Mutating a nanobody against a DUF2285 domain-containing protein

The target was a DUF2285 domain-containing protein from Sphingomonadaceae.

Target sequence: MRTKLLHQAPTGSVVSYDRSHLSLYAALLDAEKAGLDWTDAARTLMGINPAAVGAEECWTSHLERARWIVRDGLGNAILAFGQRE

Starting nanobody, numbered sequentially rather than by an antibody scheme: QVQLQESGGGLVEAGGSLRLSCLGSGLTSDYIIEGWFRQAPGKEREFVASIIVRTGSTNYADSVKGRFTISRDNAKNTVYLQMSSLKPEDTAVYYCAGTRLRSAGVWGQGTQVTVSS

This is the structural model for those sequences.
């Protein structure tokens, strides 16, 4: 099932959007490590037109979220996703 | 059925080294990100290191950078934390944990590391 891509990634505590996009976050970090140009990565990984208004902001916000998720945010993500009532 | 099992904890002198292992068991190896956390008595659990399973890309807390190394053996479904230049402030229960593609995240039960001066 396709998940909706927000124009800007969430900020603050981990939310359900982050769980739905963990694979995207990992792929963005892989692209960054590989030195891929953001326009190629945005097109292939996010399915957005890099020439569209707001595309670079969409890319940047998701990459920043991904960076947080694998460091300071990882504990929050694991705890939030692992907890059920 | 899905579990993470830590091992390798113990008592070590300051300046020493220790390697922790975290064996993933259960039905699937669909972890996206795995990591190590630690919790000292009276403190909140804190991030130590993480690894992106697919590529091996690593991330570290500033307090351990240069001293700890996270790695993963995908064939054995095992993640490691090599700790060196250990300090008393590294004393904590160390937990491994992972996010998964289609399921809730998983935490291990923890292994005690005690660094004596």
């Amino acid at each position: 099932m396709r998940t909706k891509l927000l124009h800007q990634a969430p900020t603050g505590s981990v939310v359900s959007y982050d769980r739905s996009h963990l694979s995207l976050y990992a792929a963005l970090l892989d692209a960054e490590k590989a030195g891929l140009d953001w326009t190629d990565a945005a097109r292939t990984l996010m399915g957005i037109n890099p020439a569209a208004v707001g595309a670079e902001e969409c890319w940047t916000s998701h990459l920043e979220r991904a960076r947080w998720i694998v460091r300071d945010g990882l504990g929050n993500a694991i705890l939030a996703f692992g907890q059920r009532e | 059925q899905v579990q993470l099992q830590e091992s390798g904890g113990g008592l070590v002198e300051a300046g020493g080294s220790l390697r922790l292992s975290c064996l993933g068991s259960g039905l699937t190896s669909d972890y996206i990100i795995e990591g190590w956390f630690r919790q000292a008595p009276g403190k909140e659990r804190e991030f130590v290191a993480s690894i992106i399973v697919r590529t091996g890309s690593t991330n570290y807390a500033d307090s351990v950078k240069g001293r700890f190394t996270i790695s993963r053996d995908n064939a054995k479904n095992t993640v490691y934390l090599q700790m060196s230049s250990l300090k008393p402030e590294d004393t904590a229960v160390y937990y491994c944990a992972g996010t998964r593609l289609r399921s809730a995240g998983v935490w291990g039960q923890g292994t005690q590391v005690t660094v004596s001066s």

The structures and outcomes described here were predicted by a structural model and, though plausible, have not been checked by experiment.

Variant 1. A104V, in CDR3, left the ranking about where it was. The binder's Ala104 had only grazed the target's Phe81 and Gly82, whereas the larger valine rested against both. This extra nonpolar contact brought no clear benefit, and the starting design remained the parent sequence.

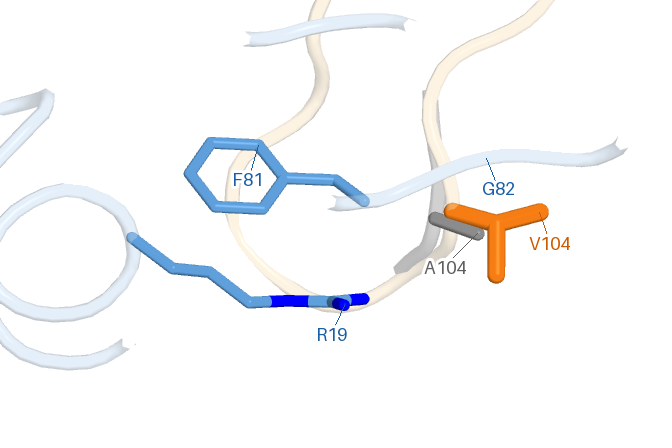
A104V near the target's Arg19, Phe81 and Gly82, with the old side chain in gray, the new one in orange and target residues in blue. Dashes in these pictures mark polar contacts in a single prediction; some don't hold up in repeat predictions, and the text doesn't count them.

Variant 2. With R102T, S103G and A104V together in CDR3, the design ranked better. Binder position 102 had no lasting contact either way, and Val104 only brushed the target's Arg19 and Phe81. Unlike the serine, Gly103 hydrogen-bonded to Arg19 through its backbone, and the binder's Gly105 gained a backbone-to-backbone hydrogen bond with Phe81. Glycine's flexibility may have let the loop settle differently, though its share was not isolated. All three mutations entered the parent sequence.

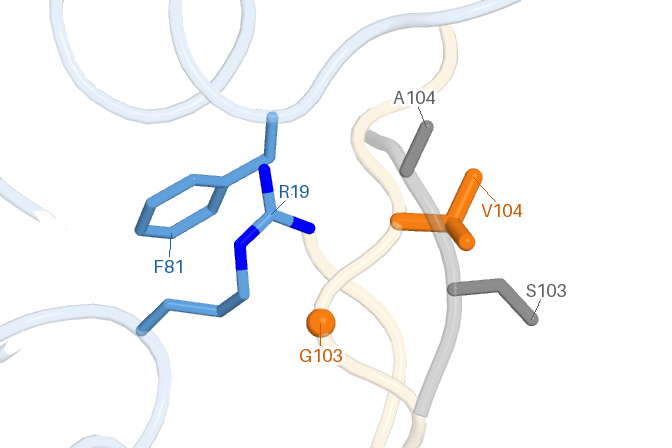
S103G and A104V beside the target's Arg19 and Phe81, with the old binder laid onto the new pose.

Variant 3. T55S, in CDR2, raised the predicted affinity and was kept. Serine preserved threonine's hydrogen bond and close contact with the target's Asp30, so the hydroxyl apparently sufficed without the methyl group. Elsewhere, the binder's Thr99 came to lie against the target's Leu22. A small shift in fit may have helped, since the local contacts did not explain the gain.

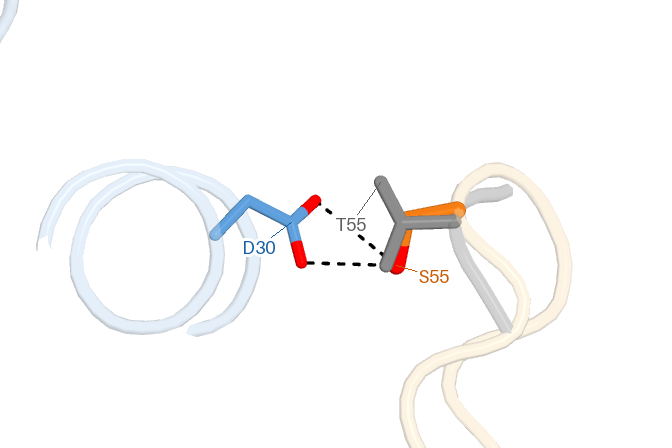
T55S beside the target's Asp30.

Variant 4. The modelled interaction got stronger with S57N, also in CDR2. Ser57 had only skimmed the target's Asp30 and Lys33. Asparagine sat firmly against Lys33, and the binder's Ile52 gained contact with Asp30. A longer, neutral polar side chain seemed to suit this spot between opposite charges, and Asn57 was carried forward.

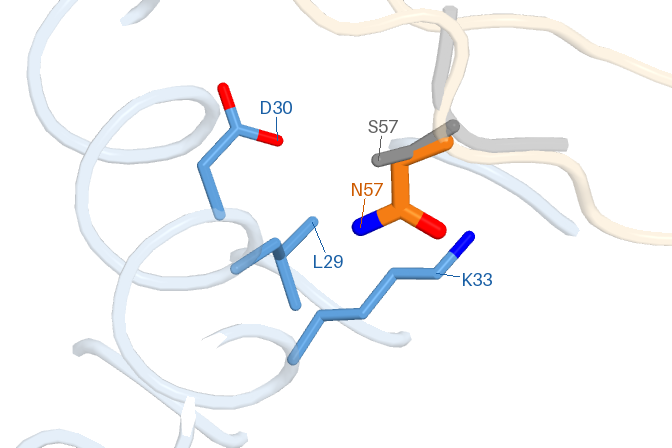
S57N with the target's Leu29, Asp30 and Lys33.

Variant 5. A97M and V104Y, both in CDR3, ranked far lower than the parent sequence and were discarded. Met97 added the target's Leu74 to alanine's contact with Ile78, and Tyr104 traded valine's glancing contacts for the target's Arg84. Meanwhile, the binder's Phe37 lost Ile78, Thr99 lost Leu22, and Gly105 lost its backbone hydrogen bond to Phe81. Either bulky replacement could have disturbed the surrounding fit.

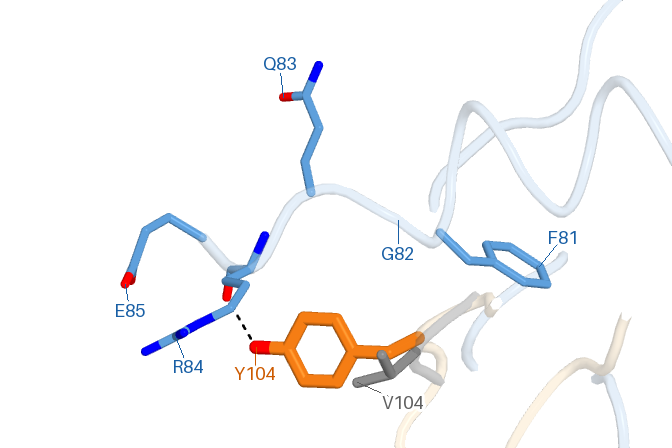
V104Y with the target's Phe81, Gly82, Gln83, Arg84 and Glu85.

Variant 6. I32V, in CDR1, made no appreciable difference to the ranking and was not kept. The shorter valine still met the target's Leu22 but no longer reached Ser23, and the binder's Ile52 slipped away from Asp30. Neither lost contact appeared to matter much.

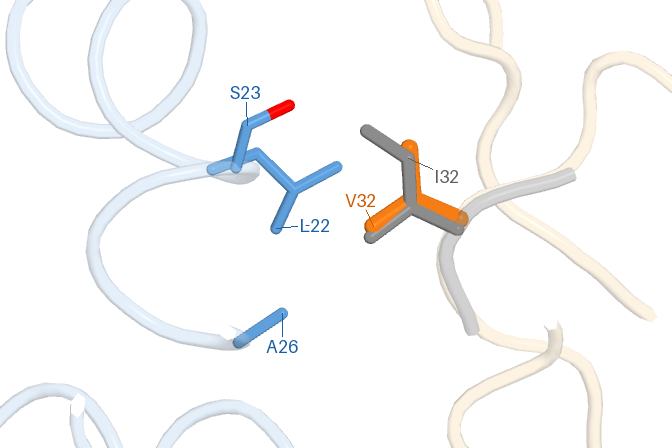
I32V near the target's Leu22, Ser23 and Ala26.

Variant 7. Predicted affinity fell with G103M in CDR3, so glycine stayed. The backbone hydrogen bond to the target's Arg19 disappeared, leaving methionine in only marginal contact with that residue, and the binder's Ile52 again lost Asp30. Serine had also lacked the Arg19 bond, suggesting that it needed a backbone shape most easily adopted by glycine.

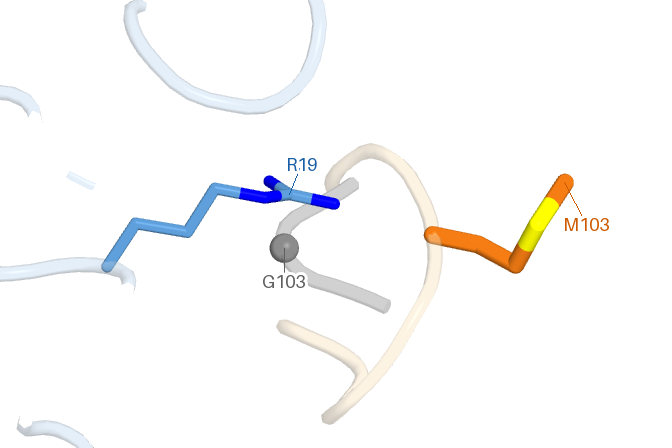
G103M beside the target's Arg19, with the old binder laid onto the new pose.

Variant 8. Pairing I33V in CDR1 with I52L in CDR2 gave a design expected to be a weaker binder. Ile33 had spanned the target's nonpolar Leu22, Val70 and Leu74, but valine reached only Leu74. Leu52 kept the target's Ala26 and Leu29 while losing Asp30, and the binder's Thr99 lost Leu22. Thinner hydrophobic coverage was a plausible cause, although the two mutations were not separated. Both isoleucines were retained.

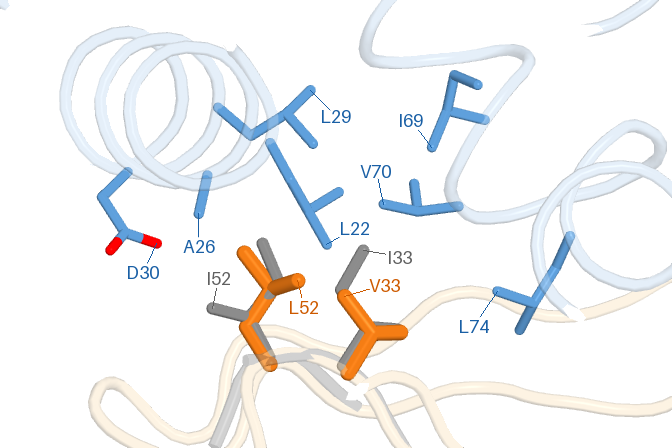
I52L and I33V with the target's Leu22, Ala26, Leu29, Asp30, Ile69, Val70 and Leu74.

Variant 9. I32V in CDR1 plus T99I in CDR3 ranked about level with the parent sequence, which stood. Ile99 kept threonine's contacts with the target's Leu22, Ile78 and Phe81 and added Ala77, as a larger hydrophobic residue might. Val32 again gave up the target's Ser23, while the binder's Ile52 lost Asp30 and Ala97 lost Ile78. The rearranged contacts yielded no net gain.

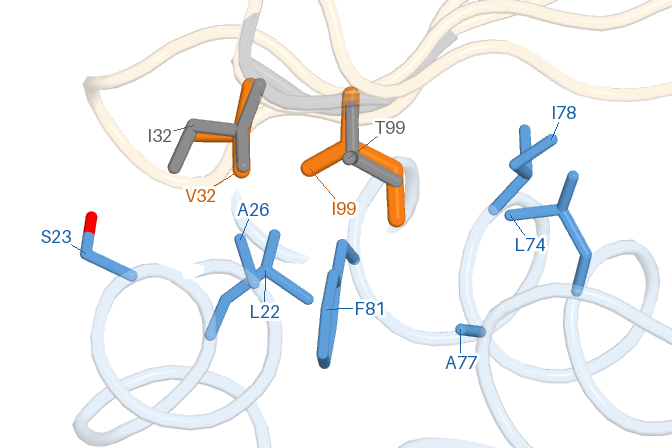
T99I and I32V with the target's Leu22, Ser23, Ala26, Leu74, Ala77, Ile78 and Phe81.

Variant 10. The ranking was essentially unmoved by T58G in CDR2, and threonine stayed. Both residues made only faint contact with the target's Lys33, so the side chain probably contributed little. The binder's Asn59, Ala97 and Trp107 lost contact with the target's Arg71, Ile78 and Gly75, respectively, at no evident cost.

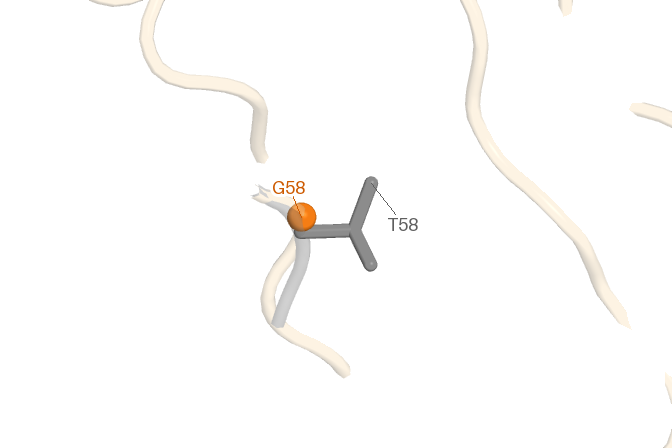
T58G, with no target residue close enough to be drawn.

Variant 11. G35S in CDR1, with G103N and V106F in CDR3, made the modelled interaction much weaker, and none was kept. Ser35, like glycine, only grazed the target's Leu74. Asn103 lost the backbone hydrogen bond to Arg19, and Phe106 lost valine's slight contact with Ile78. Although the binder's Thr99 gained Leu74, its Phe37, Ile52 and Asn59 parted from Ile78, Asp30 and Arg71, respectively. Replacing Gly103 probably contributed, but the blame could not be divided.

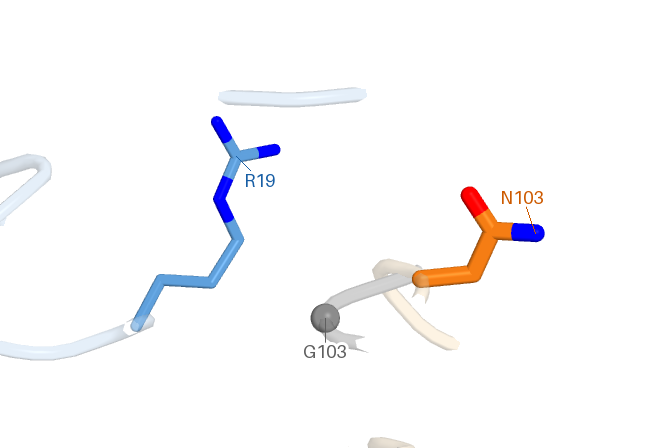
G103N near the target's Arg19.

Variant 12. G56E and N59Y, both in CDR2, ranked higher and joined the parent sequence. Binder position 56 made no persistent contact as glycine or glutamate. Tyr59 kept asparagine's contacts with the target's Val70 and Arg71 and extended to Lys33. An aromatic ring can lie along the hydrocarbon portions of lysine and arginine, making tyrosine the likelier contributor, though an indirect effect of Glu56 remained possible.

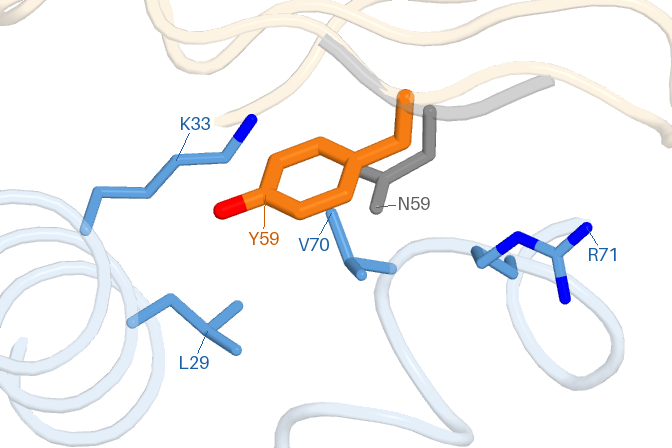
N59Y with the target's Leu29, Lys33, Val70 and Arg71.

Variant 13. Y59H in CDR2 and G103L in CDR3 together lowered the predicted affinity and were dropped. The smaller His59 held the target's Val70 but lost Lys33 and Arg71. Leu103 leaned on Arg19 without glycine's backbone hydrogen bond. Elsewhere in the binder, Phe47 gained Val70 and Asn57 bonded to the backbone of Leu29, while Ile52 lost Asp30 and Trp107 lost Leu79. Either mutation could have accounted for the decline.

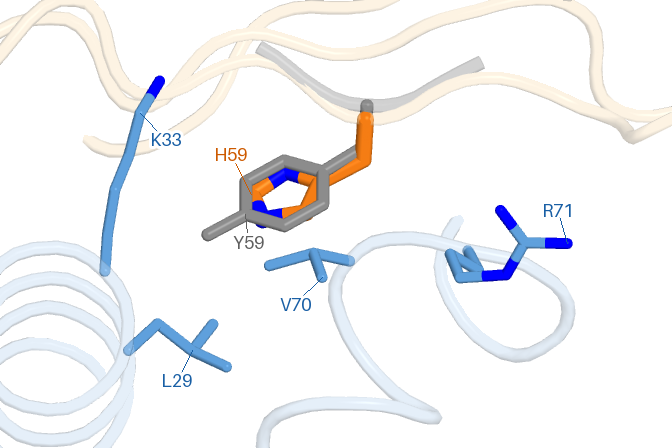
Y59H with the target's Leu29, Lys33, Val70 and Arg71.

Variant 14. T99I with L101N, both in CDR3, ranked neither better nor worse, leaving the parent sequence unchanged. Ile99 once more added the target's Ala77 to Leu22, Ile78 and Phe81, while binder position 101 stayed out of regular contact. Isoleucine thus seemed tolerated at position 99 without offering an advantage.

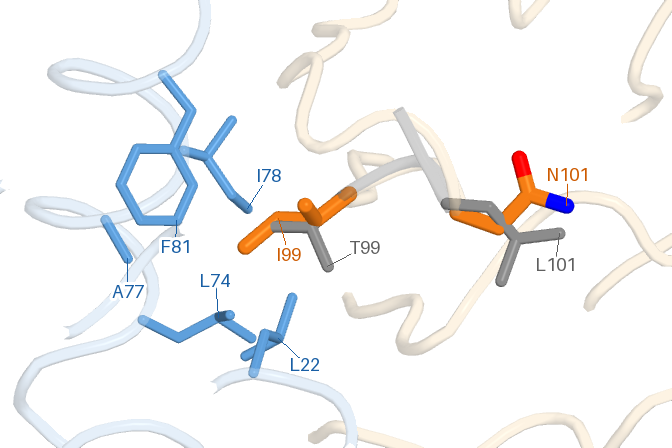
T99I and L101N with the target's Leu22, Leu74, Ala77, Ile78 and Phe81.

Variant 15. The CDR3 mutations T99D and G105L ranked far worse and were rejected. The model could not place this binder reliably, so its contacts could not be read. In the parent sequence, Thr99 had nestled among the target's Leu22, Ile78 and Phe81, and Gly105 had lightly touched Ile78, Phe81 and Gly82. Burying a charge at position 99, crowding position 105, or both might have spoiled the fit.

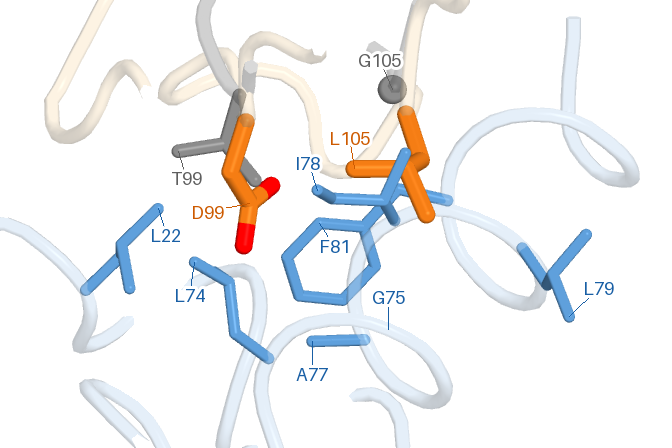
T99D and G105L, with the variant laid onto the earlier design's pose, near the target's Leu22, Leu74, Gly75, Ala77, Ile78, Leu79 and Phe81.

Variant 16. N57D, in CDR2, was expected to be a weaker binder, so asparagine stayed. In the current parent sequence, Asn57 hydrogen-bonded to the target's Asp30 and lay against Lys33. Aspartate kept the Lys33 contact but put a negative charge beside Asp30 in place of that bond. Because the two side chains are similar in shape, repulsion and the lost hydrogen-bond donor were the likely causes, and closer contact between the binder's Ser55 and Asp30 did not compensate.

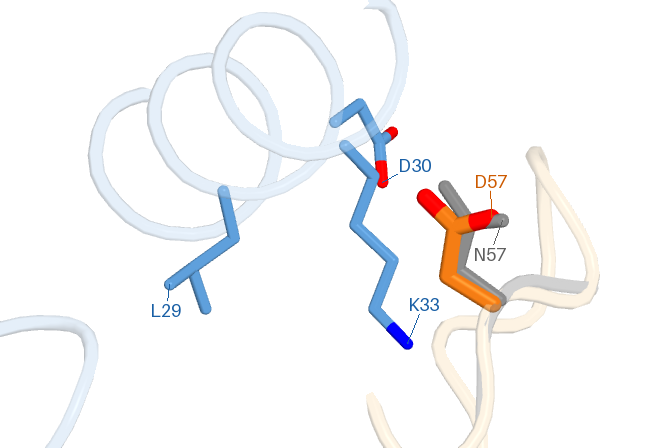
N57D with the target's Leu29, Asp30 and Lys33.

Variant 17. Predicted affinity held roughly steady with Y31F in CDR1, which was not adopted. Neither aromatic residue engaged the target consistently, so removing the hydroxyl had little to disrupt.

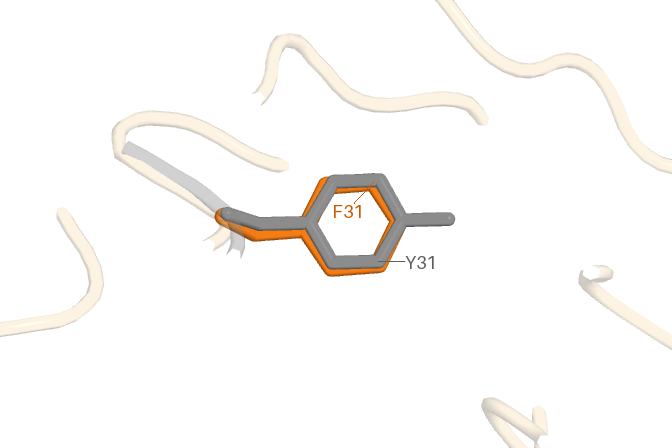
Y31F, with no target residue near enough to be drawn.

Variant 18. R54N in CDR2 combined with A97L in CDR3 ranked lower, and neither was kept. Neutral Asn54 lost arginine's salt bridge with the target's Asp30. Leu97 contacted Ile78 as alanine had, but the binder's Phe37 lost Ile78, as it had alongside Met97. The binder's Tyr59 also left the target's Arg71, and Asp62 lost its salt bridge there. Lost charge pairing and crowding at position 97 were both plausible causes.

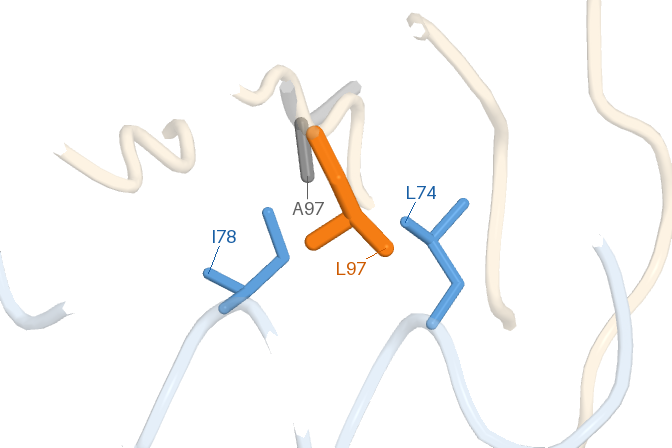
A97L with the target's Leu74 and Ile78.

The best design overall was variant 12, carrying T55S, G56E, S57N, N59Y, R102T, S103G and A104V. It ranked far better than the starting nanobody, and its interface was predicted with confidence.

Final sequence: QVQLQESGGGLVEAGGSLRLSCLGSGLTSDYIIEGWFRQAPGKEREFVASIIVRSENTYYADSVKGRFTISRDNAKNTVYLQMSSLKPEDTAVYYCAGTRLTGVGVWGQGTQVTVSS

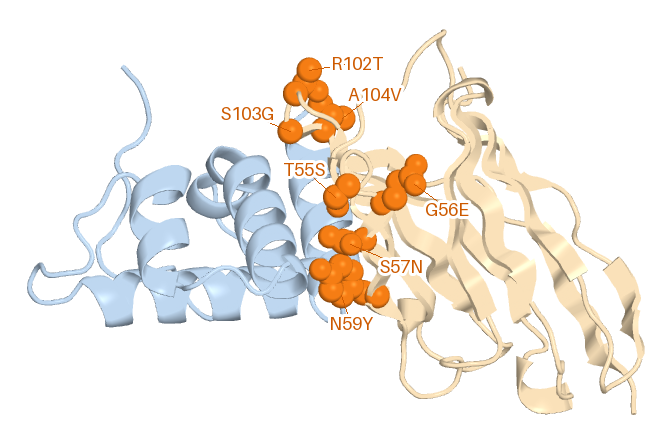
The whole final complex, with the target in pale blue, the binder in pale orange and side chains that differ from the start as orange spheres.

The predictions favored a binder that covered the target's nonpolar helical surface with closely fitting side chains. The binder's Ile33 met Val70 and Leu74, Ile52 met Ala26 and Leu29, and framework residues Phe37 and Trp107 shared Ile78 with a small Ala97. Position 32 accepted isoleucine or valine against Leu22, and position 99 accepted threonine or isoleucine against Leu22, Ile78 and Phe81.

Around the target's Asp30, the predictions favored positive charge and hydrogen-bond donors, supplied by the binder's Arg54, Ser55 and Asn57. Position 59 seemed best served by a large aromatic residue reaching the target's Lys33, Val70 and Arg71. The binder's Phe47, Tyr60 backbone and Asp62 also held Arg71, and Ser50 bonded to the backbone of Val70, although these positions were never varied. Glycine was preferred at position 103, where its backbone bonded to the target's Arg19.

The clearest things to avoid in the binder were a negative charge at position 57 and a side chain at position 103. Bulk at 97, 104, 105 or 106, a charge at 99, shortening Ile33, and replacing Ile52 or Arg54 also appeared in lower-ranked designs, but only alongside other mutations, so those cautions were less certain.